# Side-chain changes at a nanobody interface with a TIGR04076 family protein

The surface covered by the binder is formed by two strands and an adjoining loop of the target, a TIGR04076 family protein from Clostridia. It combines exposed leucines and a glycine with acidic and basic side chains. The binder is a nanobody (VHH), numbered sequentially along its chain, as is the target. All structures and outcomes here are computational predictions, and none has been tested by experiment.

Target sequence: MKKVSITVLRKQMYEDFAKQFLTDGIQLCDFFELGDRFLYEGGAVMPEGFCPWAWIDIYCSVSGLSAGATHTPWQKRDGVSVVCCTDGIRPVTFLLEAEEE

Starting nanobody: QVKLEESGGGSVQTGGSLRLTCAASGRTSSIAMMGWFRQAPGKEREFVSGILVEYGSTGYADSVKGRFTISRDNAKNTVDLQMNSLKPEDTAIYYCAATQEYLSIRKAENYDYWGQGTQVTVSS

This is the structural model for those sequences.
């Protein structure tokens, strides 16, 4: 089983839905910052300091990469996946990278 | 080692624009993040903008969002900060910073390499 790094690549807000559905003044997700990196070391254990809600959203992808899942030819290379949390208005995008053995 | 050198600072009137450039030399292929910080007289150094070098994602301090744009030229190993609609509050020494690790882009303590700084002065 391979370790998988998780890097925060982007924070977004869909402004039209934010204006319609969120309290005024709500900002981008403040749990993560760009550049934050976490390491999945196996055993279905959430990395230290990660967000439990985002973990639920991305775990299947993390586990798949840890087990050697491949996504070519749809993706340019194996061992990589870009995923996001399920916040429909303020999603956070993650880069998943499986370690080389 | 990585060496950083800032340029492009100067004096400008309110509403003006300046473009800062940070040239990186040395072991630049391992740089993960680059950023701009500033320090006004009597204040703490604060985050202005940063970029994830390999991925191109950018972040900005709220006080400069919409006015400043960070960009990178991989061929020249430079990172630029285009500063538009400048205000007197933007007066500070601007520092380029870099690190070889992914960490929170906003924290000055996460950056290992620093330039000497370039002065930006915005007059009324």
């Amino acid at each position: 089983m391979k370790k998988v790094s998780i890097t925060v690549l982007r924070k977004q807000m869909y402004e039209d839905f934010a204006k319609q559905f969120l309290t005024d003044g709500i900002q981008l997700c403040d749990f993560f910052e760009l550049g934050d990196r976490f390491l999945y070391e196996g055993g279905a254990v959430m990395p230290e300091g990660f967000c439990p809600w985002a973990w639920i959203d991305i775990y299947c992808s993390v586990s798949g990469l840890s087990a050697g899942a491949t996504h070519t030819p749809w993706q340019k290379r194996d061992g990589v996946s870009v995923v996001c949390c399920t916040d429909g208005i303020r999603p956070v995008t993650f880069l998943l990278e499986a370690e080389e053995e | 080692q990585v060496k950083l050198e800032e340029s492009g600072g100067g004096s400008v009137q309110t509403g003006g624009s300046l473009r800062l450039t940070c040239a990186a030399s040395g072991r630049t292929s391992s740089i993960a993040m680059m950023g701009w910080f500033r320090q006004a007289p009597g204040k703490e150094r604060e985050f202005v903008s940063g970029i994830l070098v390999e991925y191109g994602s950018t972040g900005y301090a709220d006080s400069v969002k919409g006015r400043f744009t960070i960009s990178r030229d991989n061929a020249k190993n430079t990172v630029d900060l285009q500063m538009n609609s400048l205000k007197p509050e933007d007066t500070a020494i601007y520092y380029c910073a870099a690190t070889q690790e992914y960490l929170s882009i906003r924290k000055a303590e996460n950056y290992d390499y620093w330039g000497q700084g370039t002065q930006v002065t915005v007059s009324s």

Initially, the binder's CDR2 loop lies against target Leu9, while CDR3 follows the target from Glu33 to Arg37 and forms backbone hydrogen bonds with Leu34 and Gly35. Each variant is made from, and compared with, the best design so far, called the parent. Changes are always in the binder.

## 1. Y55L and Y102L

Two binder tyrosines become leucine: Tyr55, which rests on target Leu9 and Leu95, and Tyr102, which lies against target Thr7, Gly35 and Arg37. The variant is predicted to bind far worse. No reliable complex emerges, and because both loops change together, neither leucine can be blamed alone.

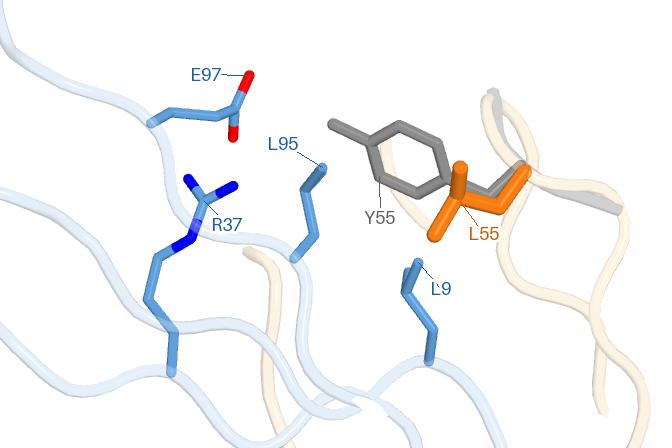
Y55L overlaid on the parent's pose near target Leu9, Arg37, Leu95 and Glu97, with the old side chain gray, the new one orange and the target's residues blue. The close-ups each come from a single predicted structure, whose polar contacts are dashed; the text follows the consensus of the predictions, so the two can differ.

## 2. Y55L, S57A, L103F and I105N

Besides replacing Tyr55, this variant alters binder Ser57, Leu103 and Ile105, which hydrogen-bond to the target backbone at Leu9, Gly35 and Leu34, respectively. The result is a large predicted loss, with no dependable placement of the binder. Ile105 also packs against target Leu34, so polar asparagine may remove a useful hydrophobic contact.

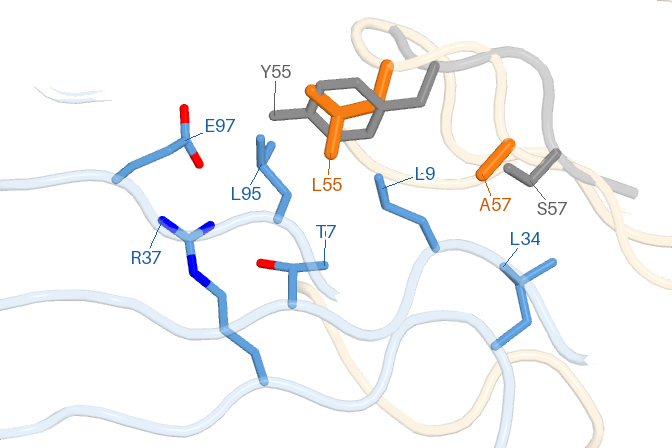
Y55L and S57A, with target Leu9, Leu34 and Leu95.

## 3. Y102N and L103W

Binder Tyr102, spanning target Thr7, Gly35 and Arg37, shrinks to asparagine, while Leu103, paired with the backbone of target Gly35, grows to tryptophan. The pair is predicted to be very harmful, and the binding geometry becomes uncertain. Asparagine probably covers less surface, and tryptophan may crowd the paired backbones.

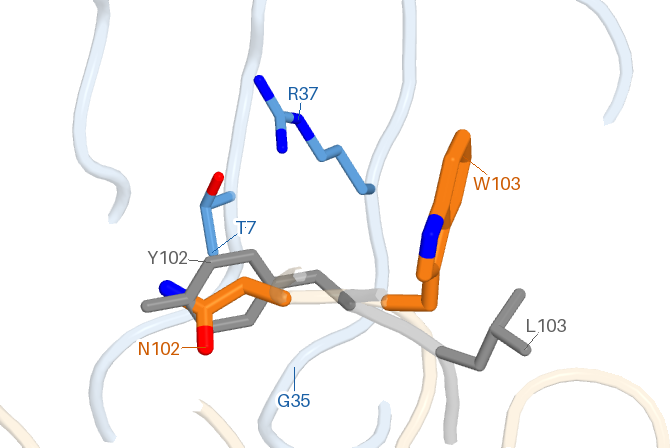
Y102N and L103W beside target Thr7, Gly35 and Arg37.

## 4. G59P and Y102R

Proline replaces binder Gly59, which only grazes target Leu34, and arginine replaces Tyr102 beside target Arg37. Predicted binding is much worse, with no convincing arrangement of the two proteins. Repulsion between the arginines is one possible cause, and the backbone restriction imposed by proline is another.

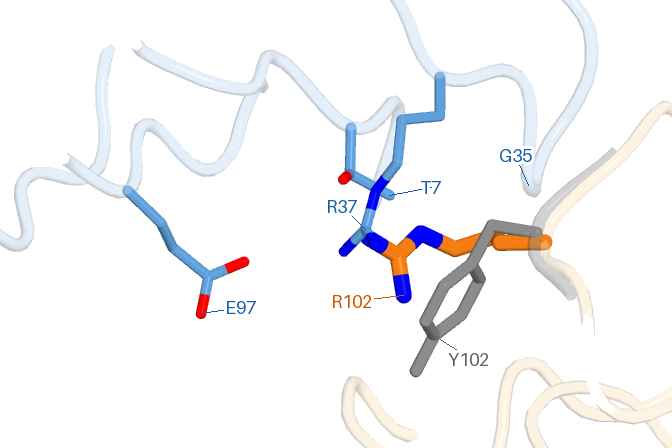
Y102R on the parent's pose, near target Thr7, Gly35 and Arg37.

## 5. S57R and R106G

Binder Ser57 hydrogen-bonds to the backbone of target Leu9, and binder Arg106 forms a salt bridge with target Glu33. Changing them to arginine and glycine brings a large predicted loss. The complex cannot be modelled with confidence, but glycine has no charge to offer Glu33, and the new arginine may be repelled by target Arg10.

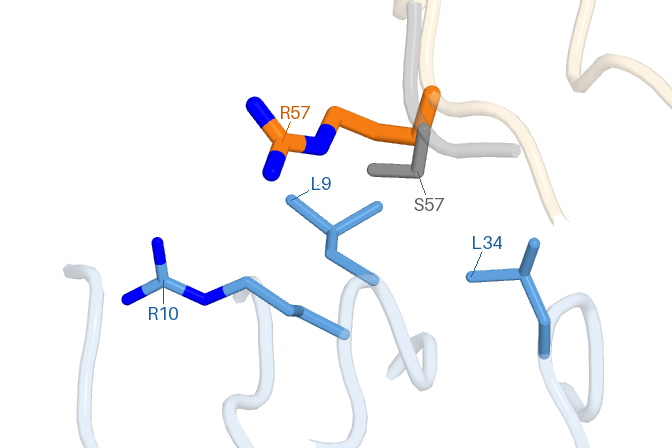
S57R near target Leu9, Arg10 and Leu34.

## 6. L52V, Y55F, S57K and R106L

Binder Leu52, Tyr55 and Ser57, all in contact with target Leu9, change along with Arg106, the partner of target Glu33. This variant is predicted to bind far worse and has no well-defined docking position. As in variant 5, position 57 gains a positive charge while position 106 loses one, which may matter more than the conservative changes.

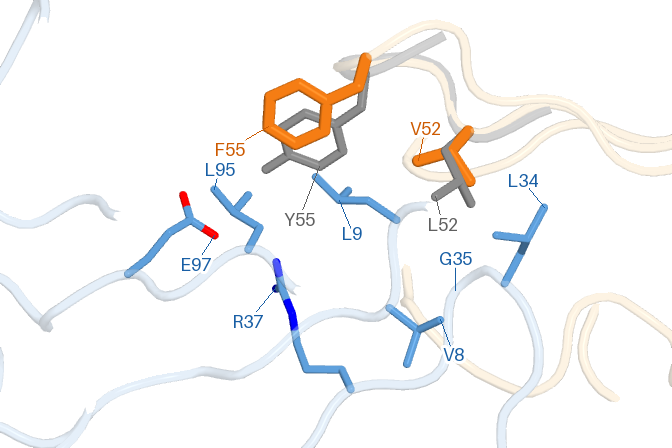
Y55F and L52V on the parent's pose, near target Leu9, Gly35 and Leu95.

## 7. L52H, G59W, L103N and I105A

These changes surround target Leu34 and Gly35: binder Gly59 and Ile105 touch the former, Leu52 and Leu103 the latter. Together they are predicted to be strongly harmful, leaving no trustworthy model of the interface. Histidine and alanine plausibly weaken hydrophobic packing, while tryptophan needs room that glycine does not.

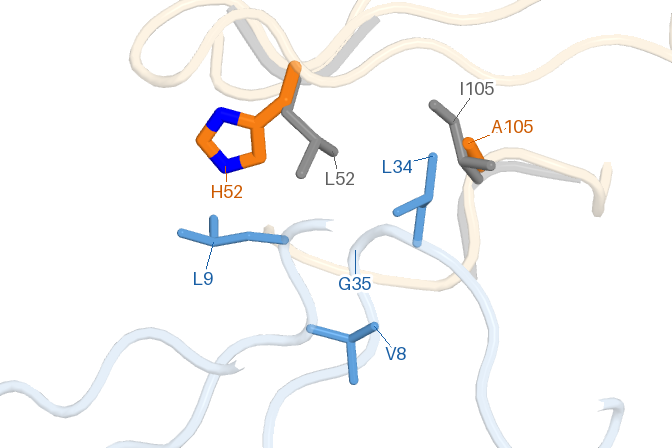
L52H and I105A on the parent's pose, beside target Leu9, Leu34 and Gly35.

## 8. M33D and S104Y

Both original residues make only light contact, binder Met33 with target Gly35 and binder Ser104 with target Glu33, Leu34 and Asp36. The outcome is a large predicted loss, and the binder's position is unresolved. Such slight contacts do not explain it, although the changes could disturb the shape of the binding loops.

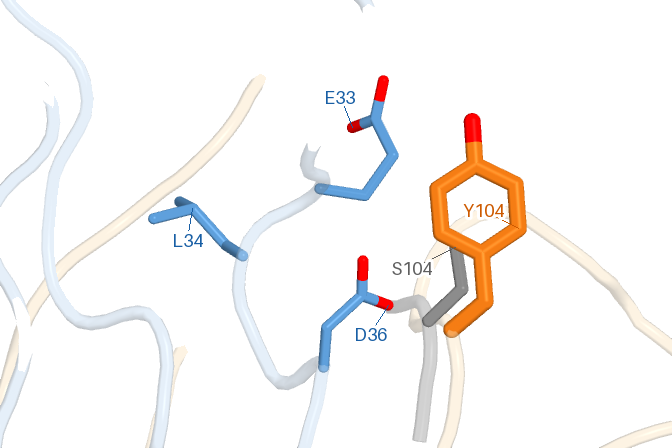
S104Y on the parent's pose, near target Glu33, Leu34 and Asp36.

## 9. L103H and S104L

Histidine replaces binder Leu103, whose backbone bonds to target Gly35, and leucine replaces Ser104, which brushes target Glu33, Leu34 and Asp36. Binding is predicted to be far worse, with no credible complex. A leucine may be poorly suited to lying between two acidic side chains.

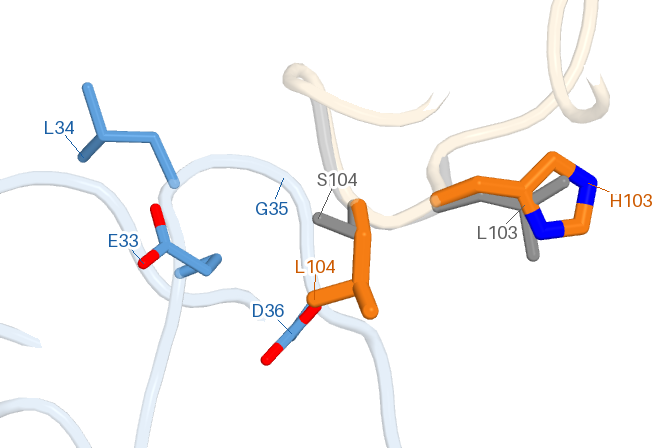
S104L and L103H on the parent's pose, along target Glu33 to Asp36.

## 10. Y55G, Y102H, L103H and I105R

This variant replaces both contacting tyrosines of the binder, along with Leu103 and Ile105, whose backbones pair with target Gly35 and Leu34. The predicted loss is large, and no binding mode is reliably found. Nonpolar surface is removed at several places at once, so the individual effects cannot be separated.

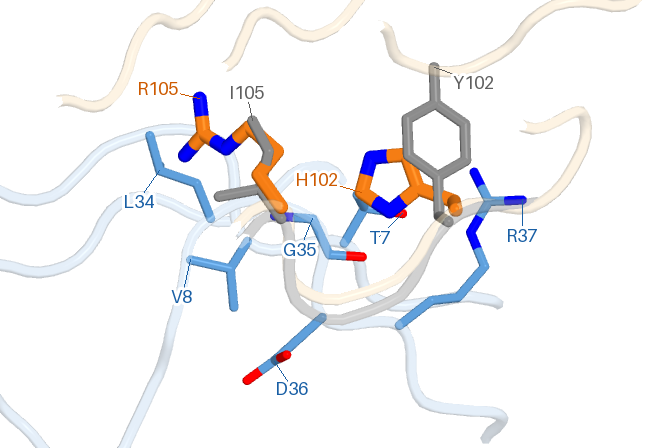
Y102H and I105R on the parent's pose, near target Thr7, Leu34 and Arg37.

## 11. M33R and Y55I

Binder Met33, at the edge of target Gly35, becomes arginine, and Tyr55, on target Leu9 and Leu95, becomes isoleucine. The variant is predicted to bind much worse and cannot be placed with confidence. It shares a new charge at position 33 with variant 8, suggesting that charge is unwelcome there, though neither variant isolates it.

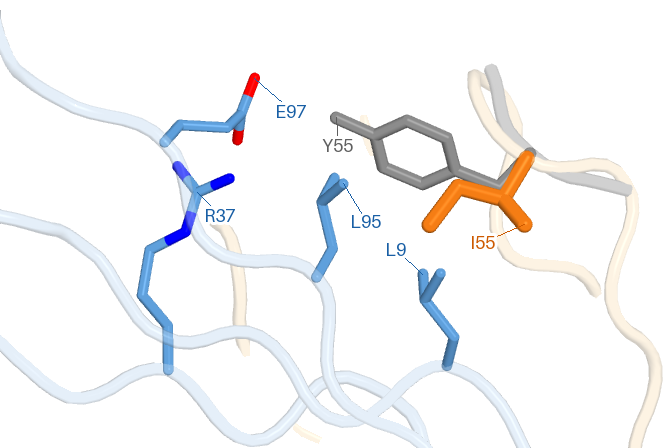
Y55I on the parent's pose, near target Leu9, Leu95 and Glu97.

## 12. S104N and R106K

Binder Ser104 lightly touches target Glu33, Leu34 and Asp36, while Arg106 holds the salt bridge to Glu33. With asparagine and lysine in their places, the variant is predicted to bind better and becomes the parent.

Asn104 packs against target Glu33 and hydrogen-bonds through its backbone to target Asp36, and Lys106 preserves the salt bridge. Binder Leu52 gains contact with target Leu34, while Tyr102 loses contact with target Gly35. The gain plausibly reflects a closer polar fit with the charge pairing intact, but cannot be assigned to either change alone.

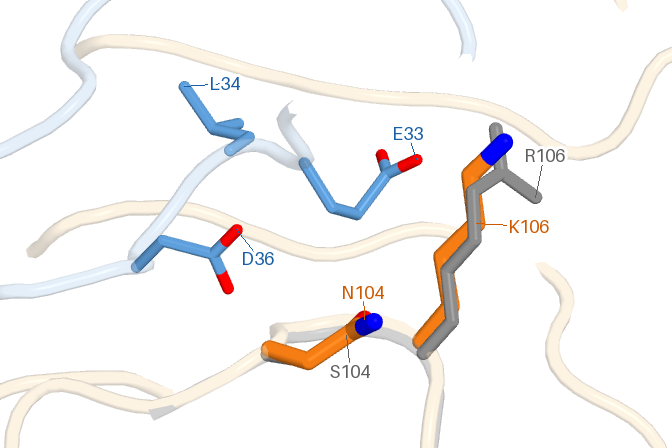
S104N and R106K beside target Glu33, Leu34 and Asp36.

## 13. G59V and N104R

Valine replaces binder Gly59, which skims target Leu34, and arginine replaces Asn104, in contact with target Glu33 and Asp36. The pair is predicted to be harmful.

Arg104 forms a salt bridge with target Asp36 and a hydrogen bond to the backbone of target Phe31, and Val59 packs on target Leu34. However, binder Leu52 loses its contacts with target Leu34 and Gly35. The new interactions may therefore come at the cost of CDR2's existing fit.

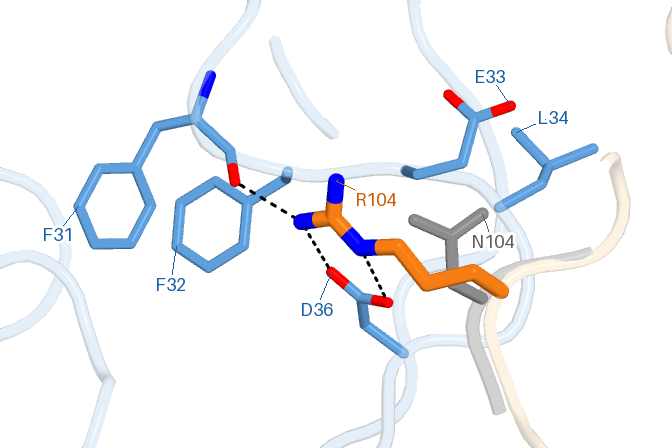
N104R with target Phe31, Glu33 and Asp36.

## 14. Y102Q and L103K

In this parent, binder Tyr102 leans on target Arg37, and Leu103 bonds to the backbone of target Gly35. Changing them to glutamine and lysine gives a predicted loss.

Both new residues make only glancing contact. The backbone bond to Gly35 disappears, as does a hydrogen bond from binder Tyr55 to target Glu97. These flexible polar side chains probably hold CDR3 less closely against the strand.

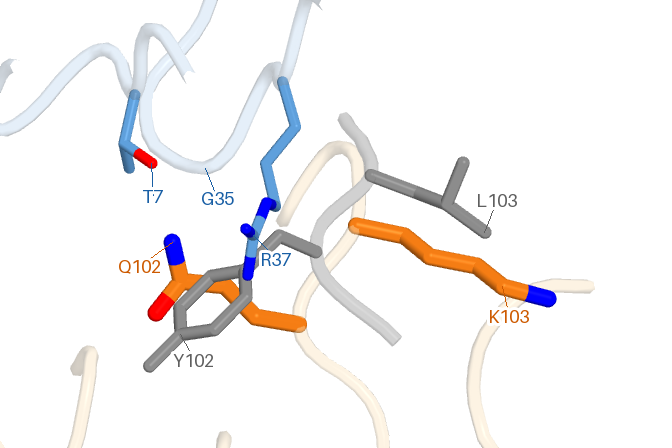
Y102Q and L103K near target Thr7, Gly35 and Arg37.

## 15. V53L and S57A

Binder Val53, which has no persistent target contact, becomes leucine, and Ser57, bonded to the backbone of target Leu9, becomes alanine. The combination is predicted to be helpful, and both changes pass into the new parent.

Ala57 packs against Leu9 in place of the hydrogen bond, while Leu53 stays out of contact. A small side chain seems able to serve at position 57 even without a hydroxyl, but the contacts do not clearly explain the gain.

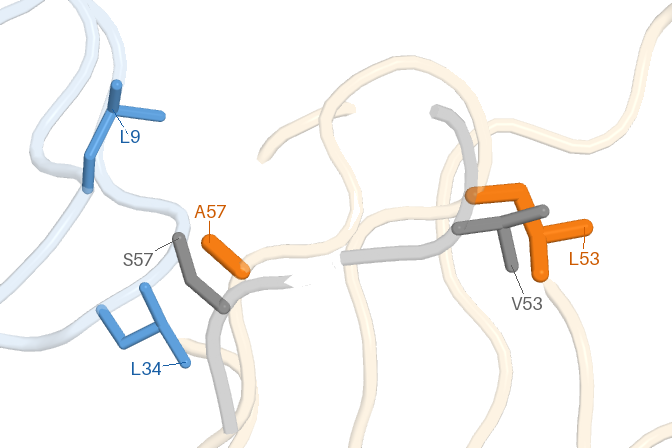
S57A and V53L, with target Leu9 and Leu34.

## 16. A57M and Y102L

Methionine replaces binder Ala57 against target Leu9, and leucine replaces Tyr102 against target Arg37. The variant is predicted to bind far worse, and its orientation on the target is uncertain. Methionine may be too long for the space, and Y102L also accompanies the large predicted loss in variant 1.

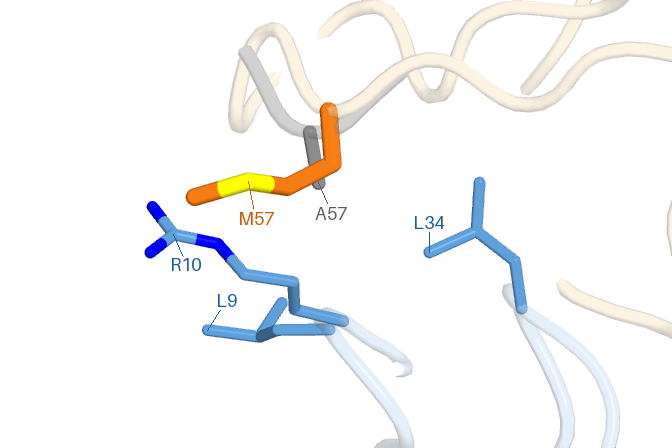
A57M near target Leu9, Arg10 and Leu34.

## 17. A32K, Y55V, A57S and L103G

Binder Tyr55 now packs on target Leu9, Leu95 and Glu97 and hydrogen-bonds to target Arg37 and Glu97. Of the other changed residues, Ala57 touches target Leu9, Leu103 pairs with target Gly35, and Ala32 makes no lasting contact. The four changes give a predicted gain, and all are carried forward.

Val55 keeps contact with target Leu9 and adds a backbone hydrogen bond to target Arg10. Ser57 bonds to Arg10 and the Leu9 backbone and packs on target Leu34. Gly103 retains the bond to Gly35, which needs no side chain, and Lys32 stays off the target.

Binder Leu52 shifts from target Leu34 to Leu9, Tyr102 shifts from target Arg37 to Thr7, and binder Glu54 no longer sits near the like charge of target Glu97. The new bonds and reduced repulsion may outweigh the lost tyrosine contacts, although no single change can be credited.

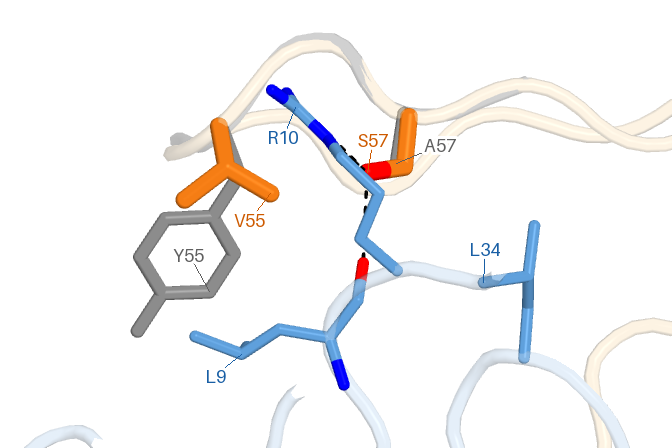
Y55V and A57S near target Leu9, Arg10 and Leu34, with the old binder laid onto the new pose.

## 18. L52D and T58I

Aspartate replaces binder Leu52, which packs on target Leu9 and Gly35, and isoleucine replaces Thr58, which just reaches target Leu34. The result is a large predicted loss.

The binder shifts, forming salt bridges from Asp52 to target Arg10 and from Lys65 to target Glu33, while Ile58 remains peripheral. Val55 and Ser57 lose their hydrogen bonds to target Arg10 and Leu9, and Ser57 bonds instead to the backbone of target Lys11. A charge in place of hydrophobic packing probably draws CDR2 out of register.

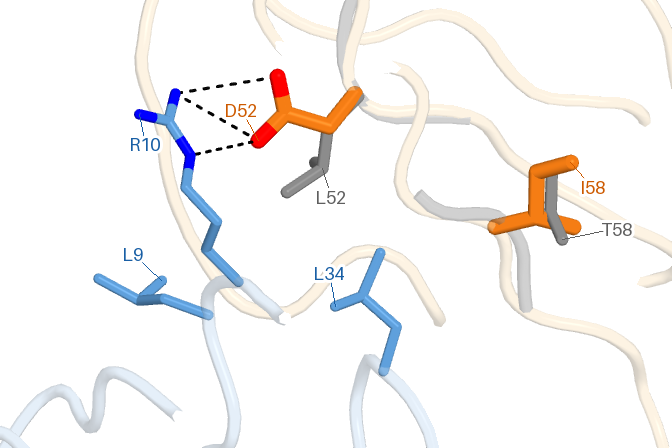
L52D and T58I near target Leu9, Arg10 and Leu34, with the old binder laid onto the new pose.

## 19. S57V and G59V

Valine replaces both binder Ser57, hydrogen-bonded to target Leu9 and Arg10, and Gly59, lightly touching target Leu34. This variant is predicted to bind worse.

Both valines pack on Leu34, and Val57 also meets Arg10, but the serine's hydrogen bonds and Val55's bond to Arg10 are gone. Binder Tyr102 regains target Arg37, and Leu52 trades target Gly35 for Leu34. Leu52 also leaves Gly35 in variant 13, suggesting that Val59 displaces it.

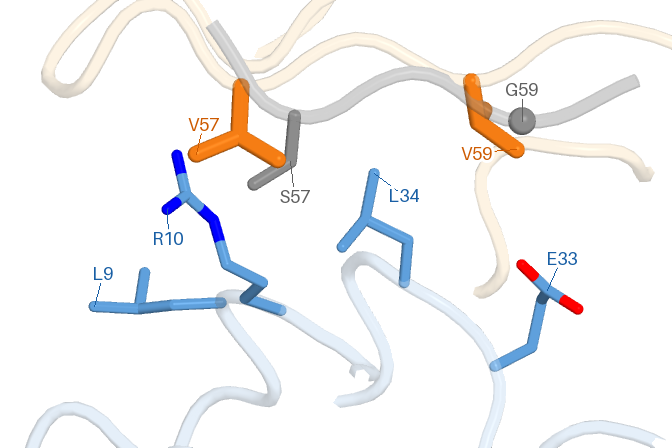
S57V and G59V with target Leu9, Arg10 and Leu34.

## The resulting design and the target's preferences

The best design is variant 17, which differs from the start by A32K, V53L, Y55V, L103G, S104N and R106K. It is predicted to bind far better than the starting nanobody, with moderate confidence in the modelled interface.

Final nanobody: QVKLEESGGGSVQTGGSLRLTCAASGRTSSIKMMGWFRQAPGKEREFVSGILLEVGSTGYADSVKGRFTISRDNAKNTVDLQMNSLKPEDTAIYYCAATQEYGNIKKAENYDYWGQGTQVTVSS

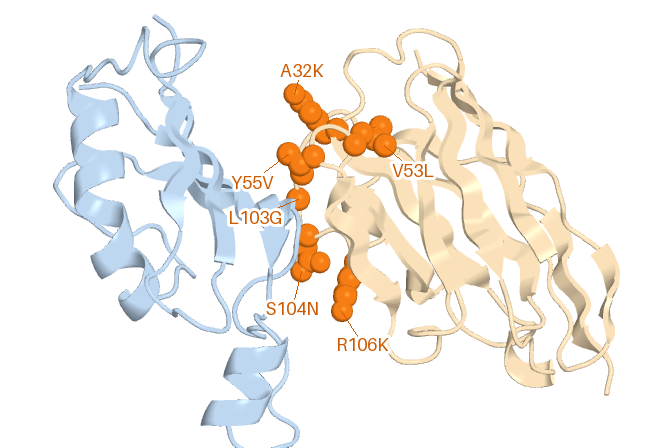
The final complex, with the target pale blue, the binder pale orange and the side chains that differ from the start as orange spheres.

In CDR2, the predictions favor hydrophobic Leu52 against target Leu9 and Gly35, with compact Val55 and Ser57 placed to hydrogen-bond to target Arg10. Position 57 accommodates serine or alanine, and position 59 appears best left as glycine.

In CDR3, they favor backbone pairing of binder positions 103 and 105 with target Gly35 and Leu34. Glycine suffices at 103, while isoleucine at 105 adds hydrophobic packing. Binder Tyr102 covers target Thr7, and every variant replacing it is predicted to bind worse. Polar Asn104 and positively charged Lys106 meet target Glu33, and binder Glu101 forms a salt bridge with target Arg37.

The predictions disfavor charge at binder positions 33 and 52, larger side chains at 57 and 59, and loss of the positive charge at 106, although each is tested only alongside other changes. Above all, they favor preserving the packing and backbone bonds around target Leu9, Leu34 and Gly35, whose disruption new salt bridges do not appear to repay.